How can a small helical protein grip a surface that mixes greasy side chains with charges of both signs? This site on archease from Candidatus Naiadarchaeales, formed largely by strands, poses that problem for a 71-residue minibinder.

Target sequence: MTPYRPLEDISIADAAFEVIGKDLNEIFRDAALATFSEMVDIFAVGSSETREIKVEGEKLDDLLFKWLEQLIYLKDAEYLWFGKFDVNIQQKGKKYVLEATAYGEKITQDPKKMRTDVKAITRHMLKVEQFTFDDVEKKVRKGWRAIFVLDI

Starting binder: QLRFSSPRQRRILALLAFRIQIDEAAAAGNTEEGKQEVLKLFQKIYPVFKEAGDKEGIEELTSLFDSYEAQ

Modelled complex:
């Protein structure tokens, strides 16, 4: 039987985000920035490493899951932090196709950059939806939002 | 731990409306009418941020407007 570690050493906390933007490209980019902001000071991350990413899905919430899952995978498998993203999402028939470039660097032990680790994107509360709101002139506008929970 | 803020949400939505207005003006070809609609919305948002003491909102709004005018 393996002894348990103290709770402070186990990542049992969740981090939940709402990202609001004018289109899908913006909210998917900003969701990635929020995810990496948990792990690193993204303003301090260089661009010496780049990765091309392509994911697809019929539903936008599944597309967001696959997007963040791929980024977390690359962080774990290739020891990378990302701090900038170019995202393009297109609907092609029944599916959405995301193509992106992530810019970052190899993970370092620099305490000025380091924060906590993100273990996974979860499907808890996961949602991508359009919404309406009134601006200051009472004009009805449409925006996009994503809600997602990270296992940290 | 959810990361929502009601005052922050108001700033985000005001700035979102402004970014949408800029995109609409650009999609229409940056006509004089579109430029005036962008300016008009700026002039409506700015005093809301000022009365609320929202210095971050003022900085972001001004940066967006300056970038729009510089294009």

All structures and binding outcomes here are computed, not measured. Mutations are always in the binder, and each trial starts from the baseline, the best design so far.

## Trial 1

Binder Q1 forms a backbone hydrogen bond with target A16, Q21 hydrogen-bonds to target R141, and V48 has no steady partner. Do Q1H, Q21E and V48D together improve predicted binding, or are they a liability?

They are a large predicted liability. No reliable binding arrangement emerges, and no single mutation can be blamed.

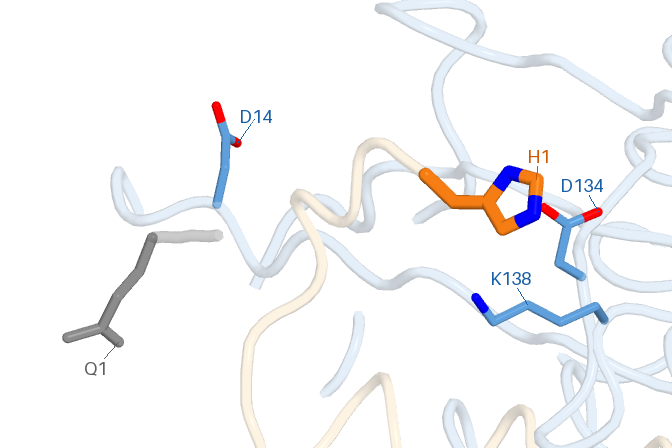
Q1H overlaid on the earlier pose near target D14, D134 and K138, with the old side chain gray, the new orange and target residues blue. These views use one predicted model apiece and draw its polar contacts as dashes; some don't hold up in repeat predictions, and the text doesn't count them.

## Trial 2

Binder Q1 bonds to target A16, R3 meets target F17 and E38, and K40 grazes target E137. How do Q1E, R3Q and K40Q together compare with the baseline?

They probably underperform it badly, with no dependable placement computed. Losing R3's salt bridge may contribute.

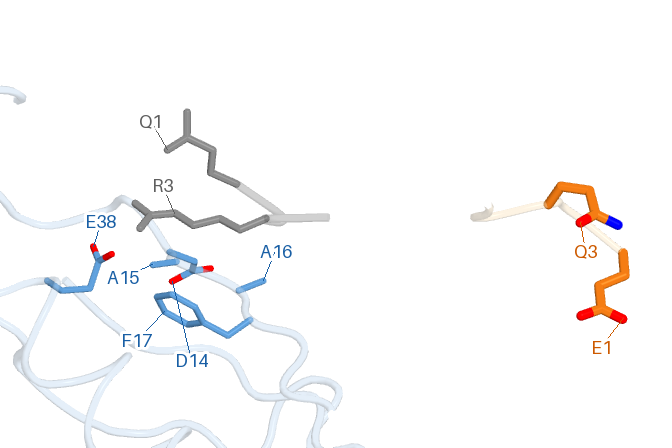
Q1E and R3Q overlaid on the earlier pose near target A16, F17 and E38.

## Trial 3

Binder Q21 hydrogen-bonds to target R141. With Q21E alone, is binding predicted to be less or more avid?

About equally avid, so the baseline stays. Glutamate forms salt bridges with target K139 and R141, perhaps offset by the cost of shedding water.

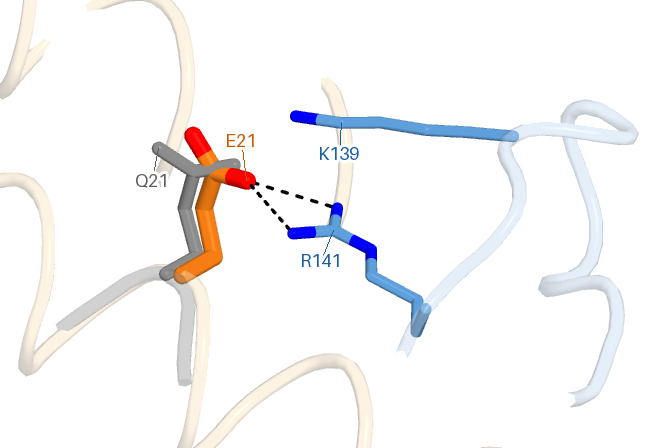
Q21E beside target K139 and R141.

## Trial 4

Binder F4 rests against target E18, D23 pairs with target K22, and K44 contacts target E137. Do F4Y, D23N and K44Q weaken predicted binding?

Yes, greatly. The binder's position becomes uncertain, possibly in part because asparagine lacks D23's charge.

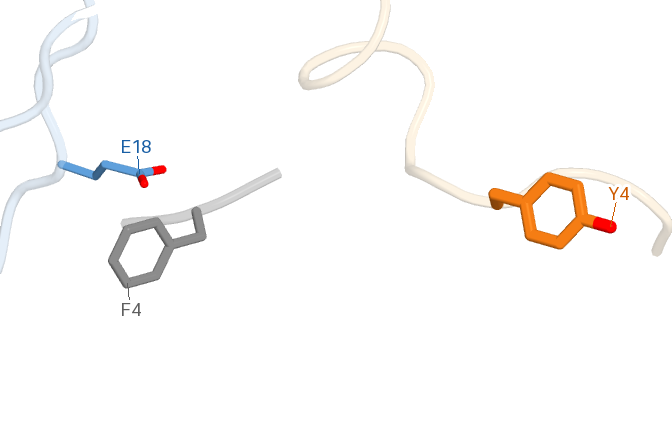
F4Y overlaid on the earlier pose near target E18.

## Trial 5

Binder R8, Q9 and L64 lack steady target contacts. Are R8E, Q9M and L64I likely to reinforce the interaction?

Yes, it is predicted to strengthen, and all three enter the baseline. M9 lies against target I20, while E8 and I64 remain unengaged. Binder I20 also gains contact with target F133, and K40 a salt bridge with target E137. Methionine plausibly extends the hydrophobic interface, though its effect is not isolated.

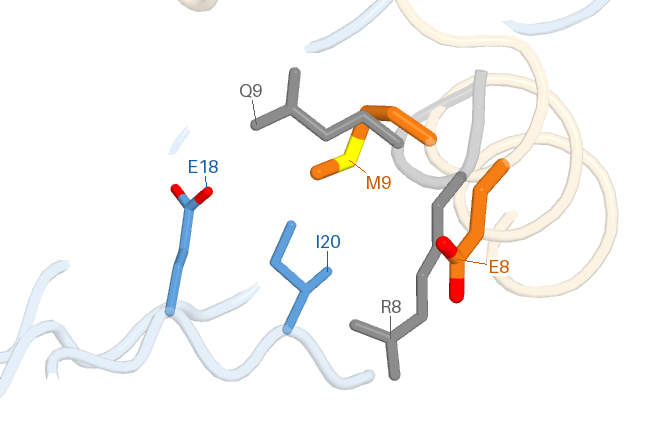
Q9M and R8E with target E18 and I20.

## Trial 6

Binder F4 now lacks a steady partner, L13 covers target F131 and F133, and R19 pairs with target E26. Are F4M, L13H and R19E an improvement or a liability?

They are a predicted liability. M4 reaches target R5, but H13 keeps only target F133, and E19 puts negative charge beside target E26. Binder K40 and L41 also lose interactions with target E137. Repulsion and poorer hydrophobic coverage are likely contributors.

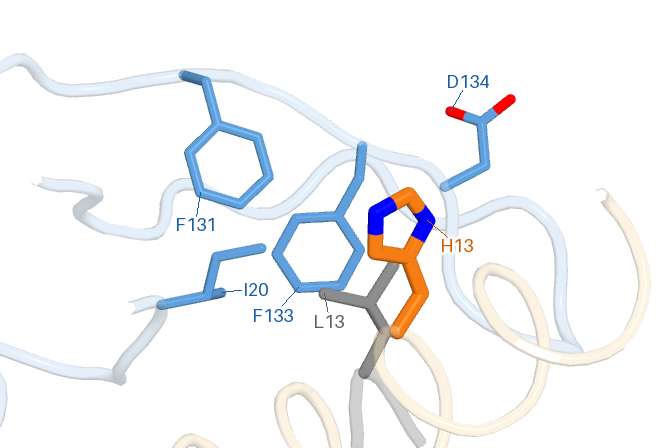
L13H near target I20, F131 and F133.

## Trial 7

Binder L2 touches target F131, A17 touches target F133, and R19 pairs with target E26. How do L2Y, A17Q and R19A fare against the baseline?

They are predicted to fall far short. Q17 hydrogen-bonds to target D135 and the V136 backbone, but Y2 disengages and A19 loses the salt bridge. Binder Q21 and E24 lose their bonds to target R141 and K139, respectively. The new bonds apparently cannot repay these losses.

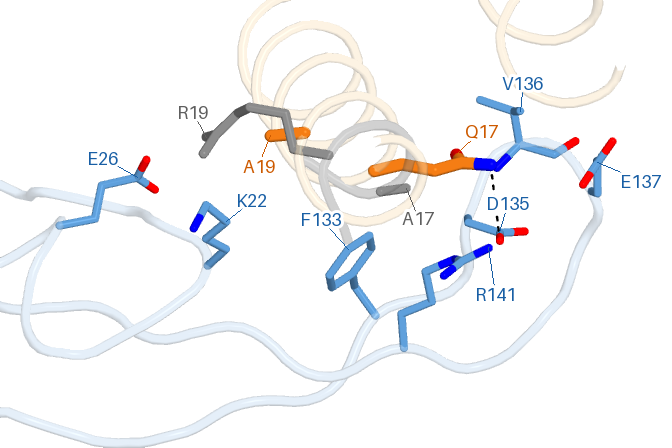
A17Q and R19A with target E26, F133, D135 and V136.

## Trial 8

Binder Q1 has no steady contact in this baseline. Is the Q1H variant expected to bind less or more avidly?

About equally, and it is not kept. H1 hydrogen-bonds to target T132 and touches target F133, but contacts from a presumably mobile chain end may be worth little.

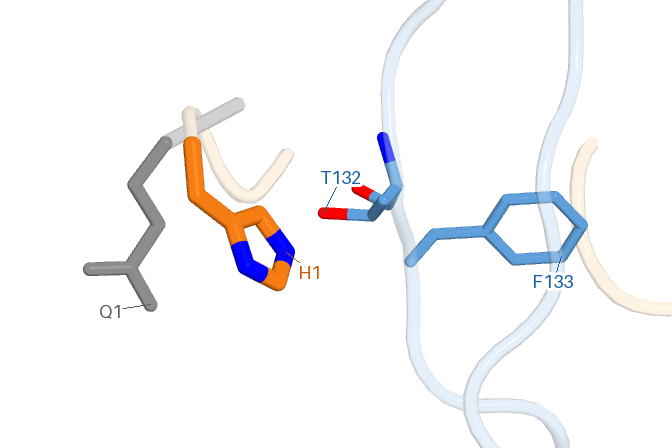
Q1H beside target T132 and F133.

## Trial 9

Binder Q21, in the first helix, hydrogen-bonds to target R141. Does Q21L weaken modelled binding?

Yes, sharply. Leucine only brushes that arginine, the binder shifts, and its salt bridges to target K139 and E137 disappear. The hydrogen bond may help position the helix.

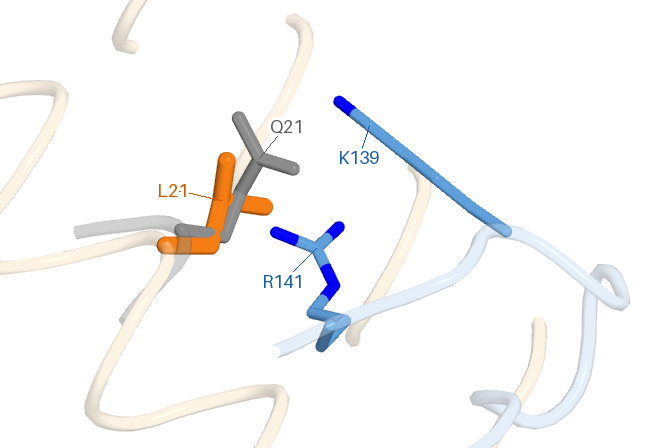
Q21L beside target K139 and R141.

## Trial 10

Binder L41, in the second helix, leans on target E137. Is L41A likely to reinforce the interaction?

No, it is predicted to undermine it. Alanine scarcely reaches that glutamate, and binder K40 loses its salt bridge there. Leucine's bulk may steady this target loop.

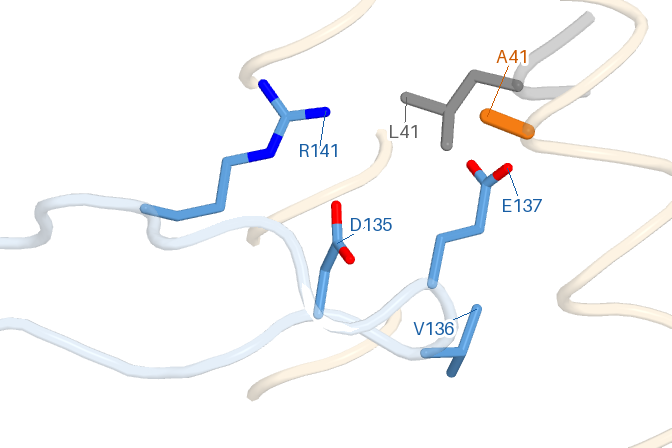
L41A near target V136 and E137.

## Trial 11

Binder L13 sits against target F131 and F133. Does L13D improve predicted binding, or is it a liability?

It is a severe liability, leaving no trustworthy modelled complex. Burying a carboxylate against aromatic rings probably costs hydration without supplying a charge partner.

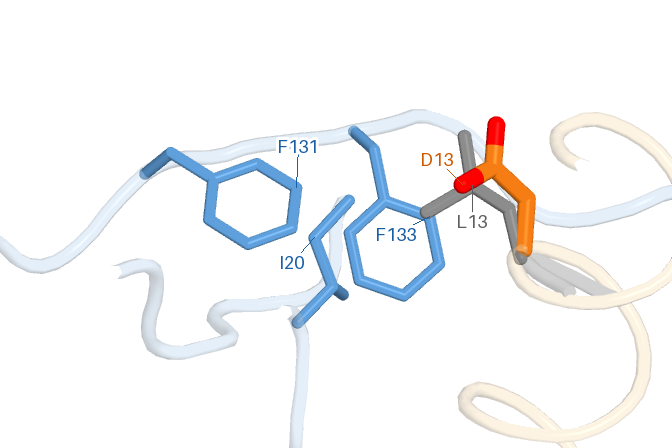
L13D overlaid on the earlier pose near target I20, F131 and F133.

## Trial 12

Binder R19 forms a salt bridge with target E26. How does R19H compare with the baseline?

It is predicted to underperform by a wide margin. H19 merely skims target K22, although binder F4 gains contact with target I20. Shorter and mostly uncharged, histidine seems unable to replace the bridge.

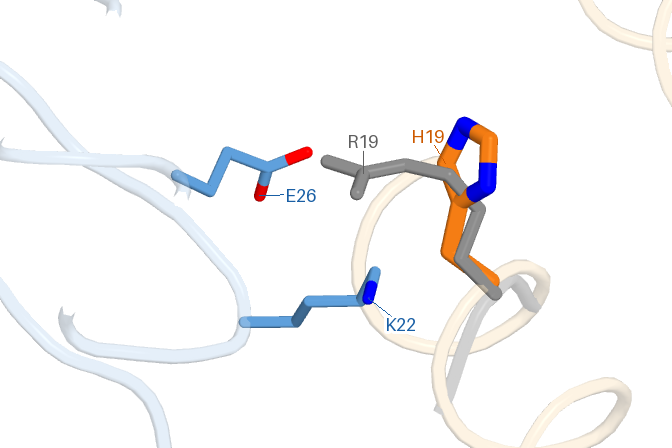
R19H near target K22 and E26.

## Trial 13

Binder L16 nestles against target G21, K22 and F133. Is the L16H variant predicted to bind less or more avidly?

Far less avidly, and the model cannot place it reliably. A rigid, polar ring probably fits poorly where leucine lies so close to the target's strands.

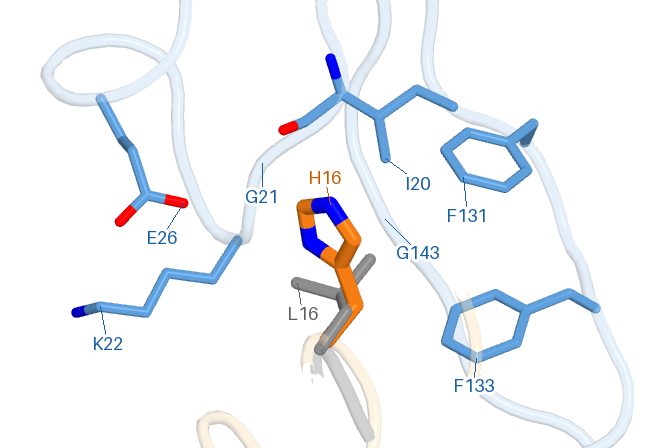
L16H overlaid on the earlier pose near target G21, K22 and F133.

## Trial 14

Binder I20 contacts target F133 and R141. Does I20L weaken predicted binding?

No, it strengthens it, and L20 joins the baseline. Leucine retains only target R141, while like charges approach elsewhere: binder R19 near target K22, and binder E37 near target E137. These contacts do not explain the gain, though leucine's greater preference for helices might.

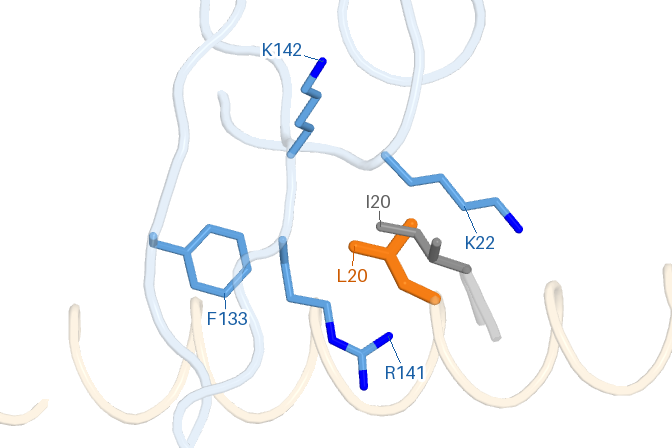
Binder I20L near target F133 and R141.

## Trial 15

Binder Q21 now both lies against target R141 and hydrogen-bonds to it. Is Q21E likely to reinforce the interaction in this baseline?

No, predicted binding is greatly undermined. Glutamate forms salt bridges with target K139 and R141, just as when it was neutral in trial 3, so these contacts leave the drop unexplained. Its effect apparently depends on the mutations adopted since.

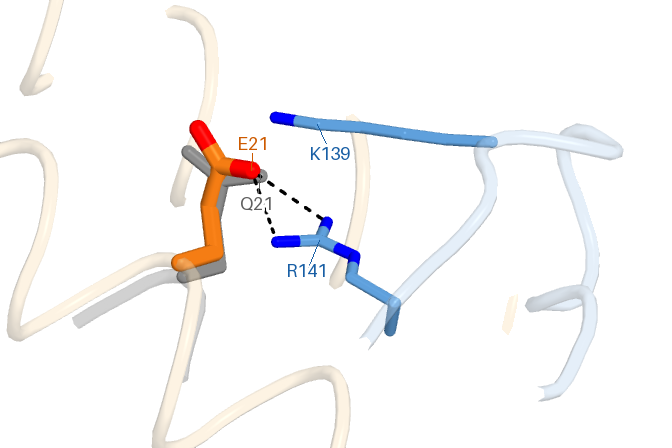
Q21E with target K139 and R141.

## Trial 16

Binder D23 forms a salt bridge with target K22. Is D23G an improvement or a liability?

It is a large predicted liability. Glycine makes no lasting contact, and although binder R19 no longer crowds target K22, the lost bridge and a more flexible helix probably outweigh that relief.

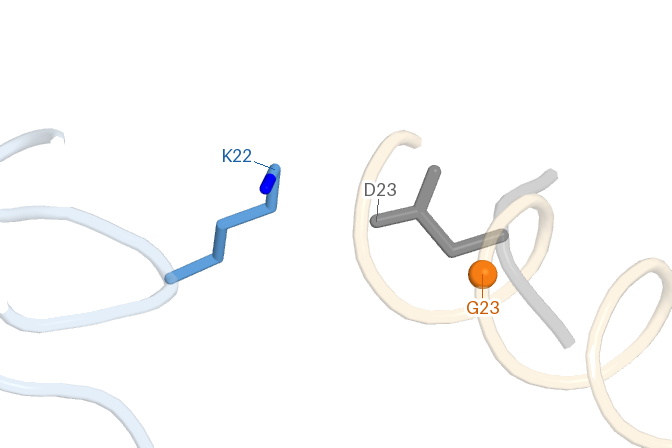
D23G near target K22.

## Trial 17

Binder S63, in the third helix, has no steady target contact. How does S63A measure up to the baseline?

It probably matches it and is not adopted. Alanine is equally unengaged, as expected away from the interface.

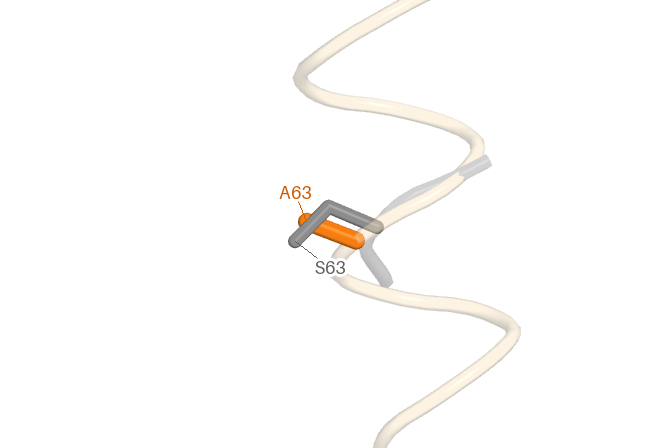
S63A, with no target residue close enough to draw.

## Trial 18

Binder Q21 engages target R141, while Q1 and V38 lack steady partners. Is a variant with Q1H, Q21E and V38A predicted to bind less or more avidly?

Far less avidly. E21 again bridges target K139 and R141, H1 grazes target A16, and A38 finds no partner. Binder A17 and K44 gain contacts, while K40 and L41 stop resting on target E137. Given trial 15, Q21E could suffice to explain the loss.

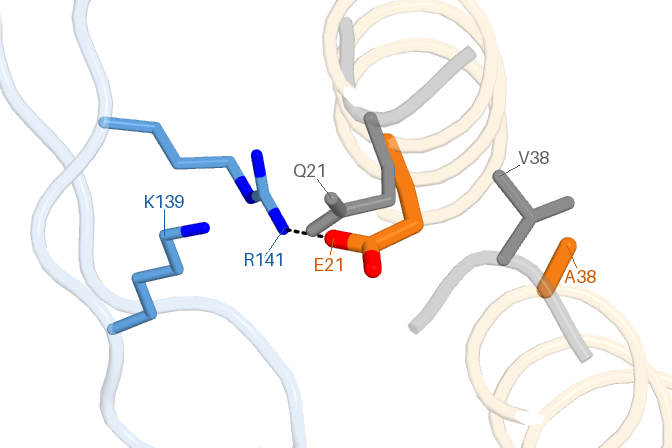
Q21E and V38A with target K139 and R141.

## What this target wants

The best design comes from trial 14. It carries R8E, Q9M, I20L and L64I and is predicted to bind far better than the start, with a confidently modelled interface.

Final binder: QLRFSSPEMRRILALLAFRLQIDEAAAAGNTEEGKQEVLKLFQKIYPVFKEAGDKEGIEELTSIFDSYEAQ

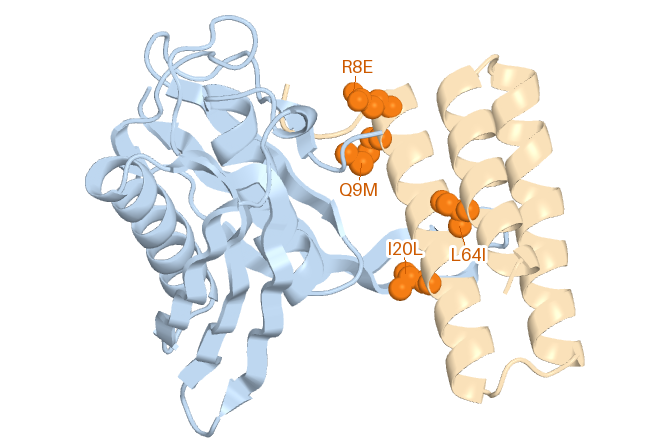
The final complex, with the target pale blue, the binder pale orange and side chains that differ from the start as orange spheres.

The predictions favor a first helix with a nonpolar face: M9 and I12 against target I20, L13 and L16 against the patch around target F133, and L20 against target R141. Around that face, they favor matched polar partners: R19 for target E26, D23 for target K22, E24 for target K139 and R141, and neutral Q21 for target R141. On the second helix, bulky L41 suits target E137, while I45 meets target V136.

The predictions argue against polar or charged replacements at binder positions 13 and 16, removing the charges at 19 or 23, and shrinking 41. At 21 they favor glutamine over leucine and, in the final design, over glutamate, a reminder that added salt bridges need not improve predicted binding.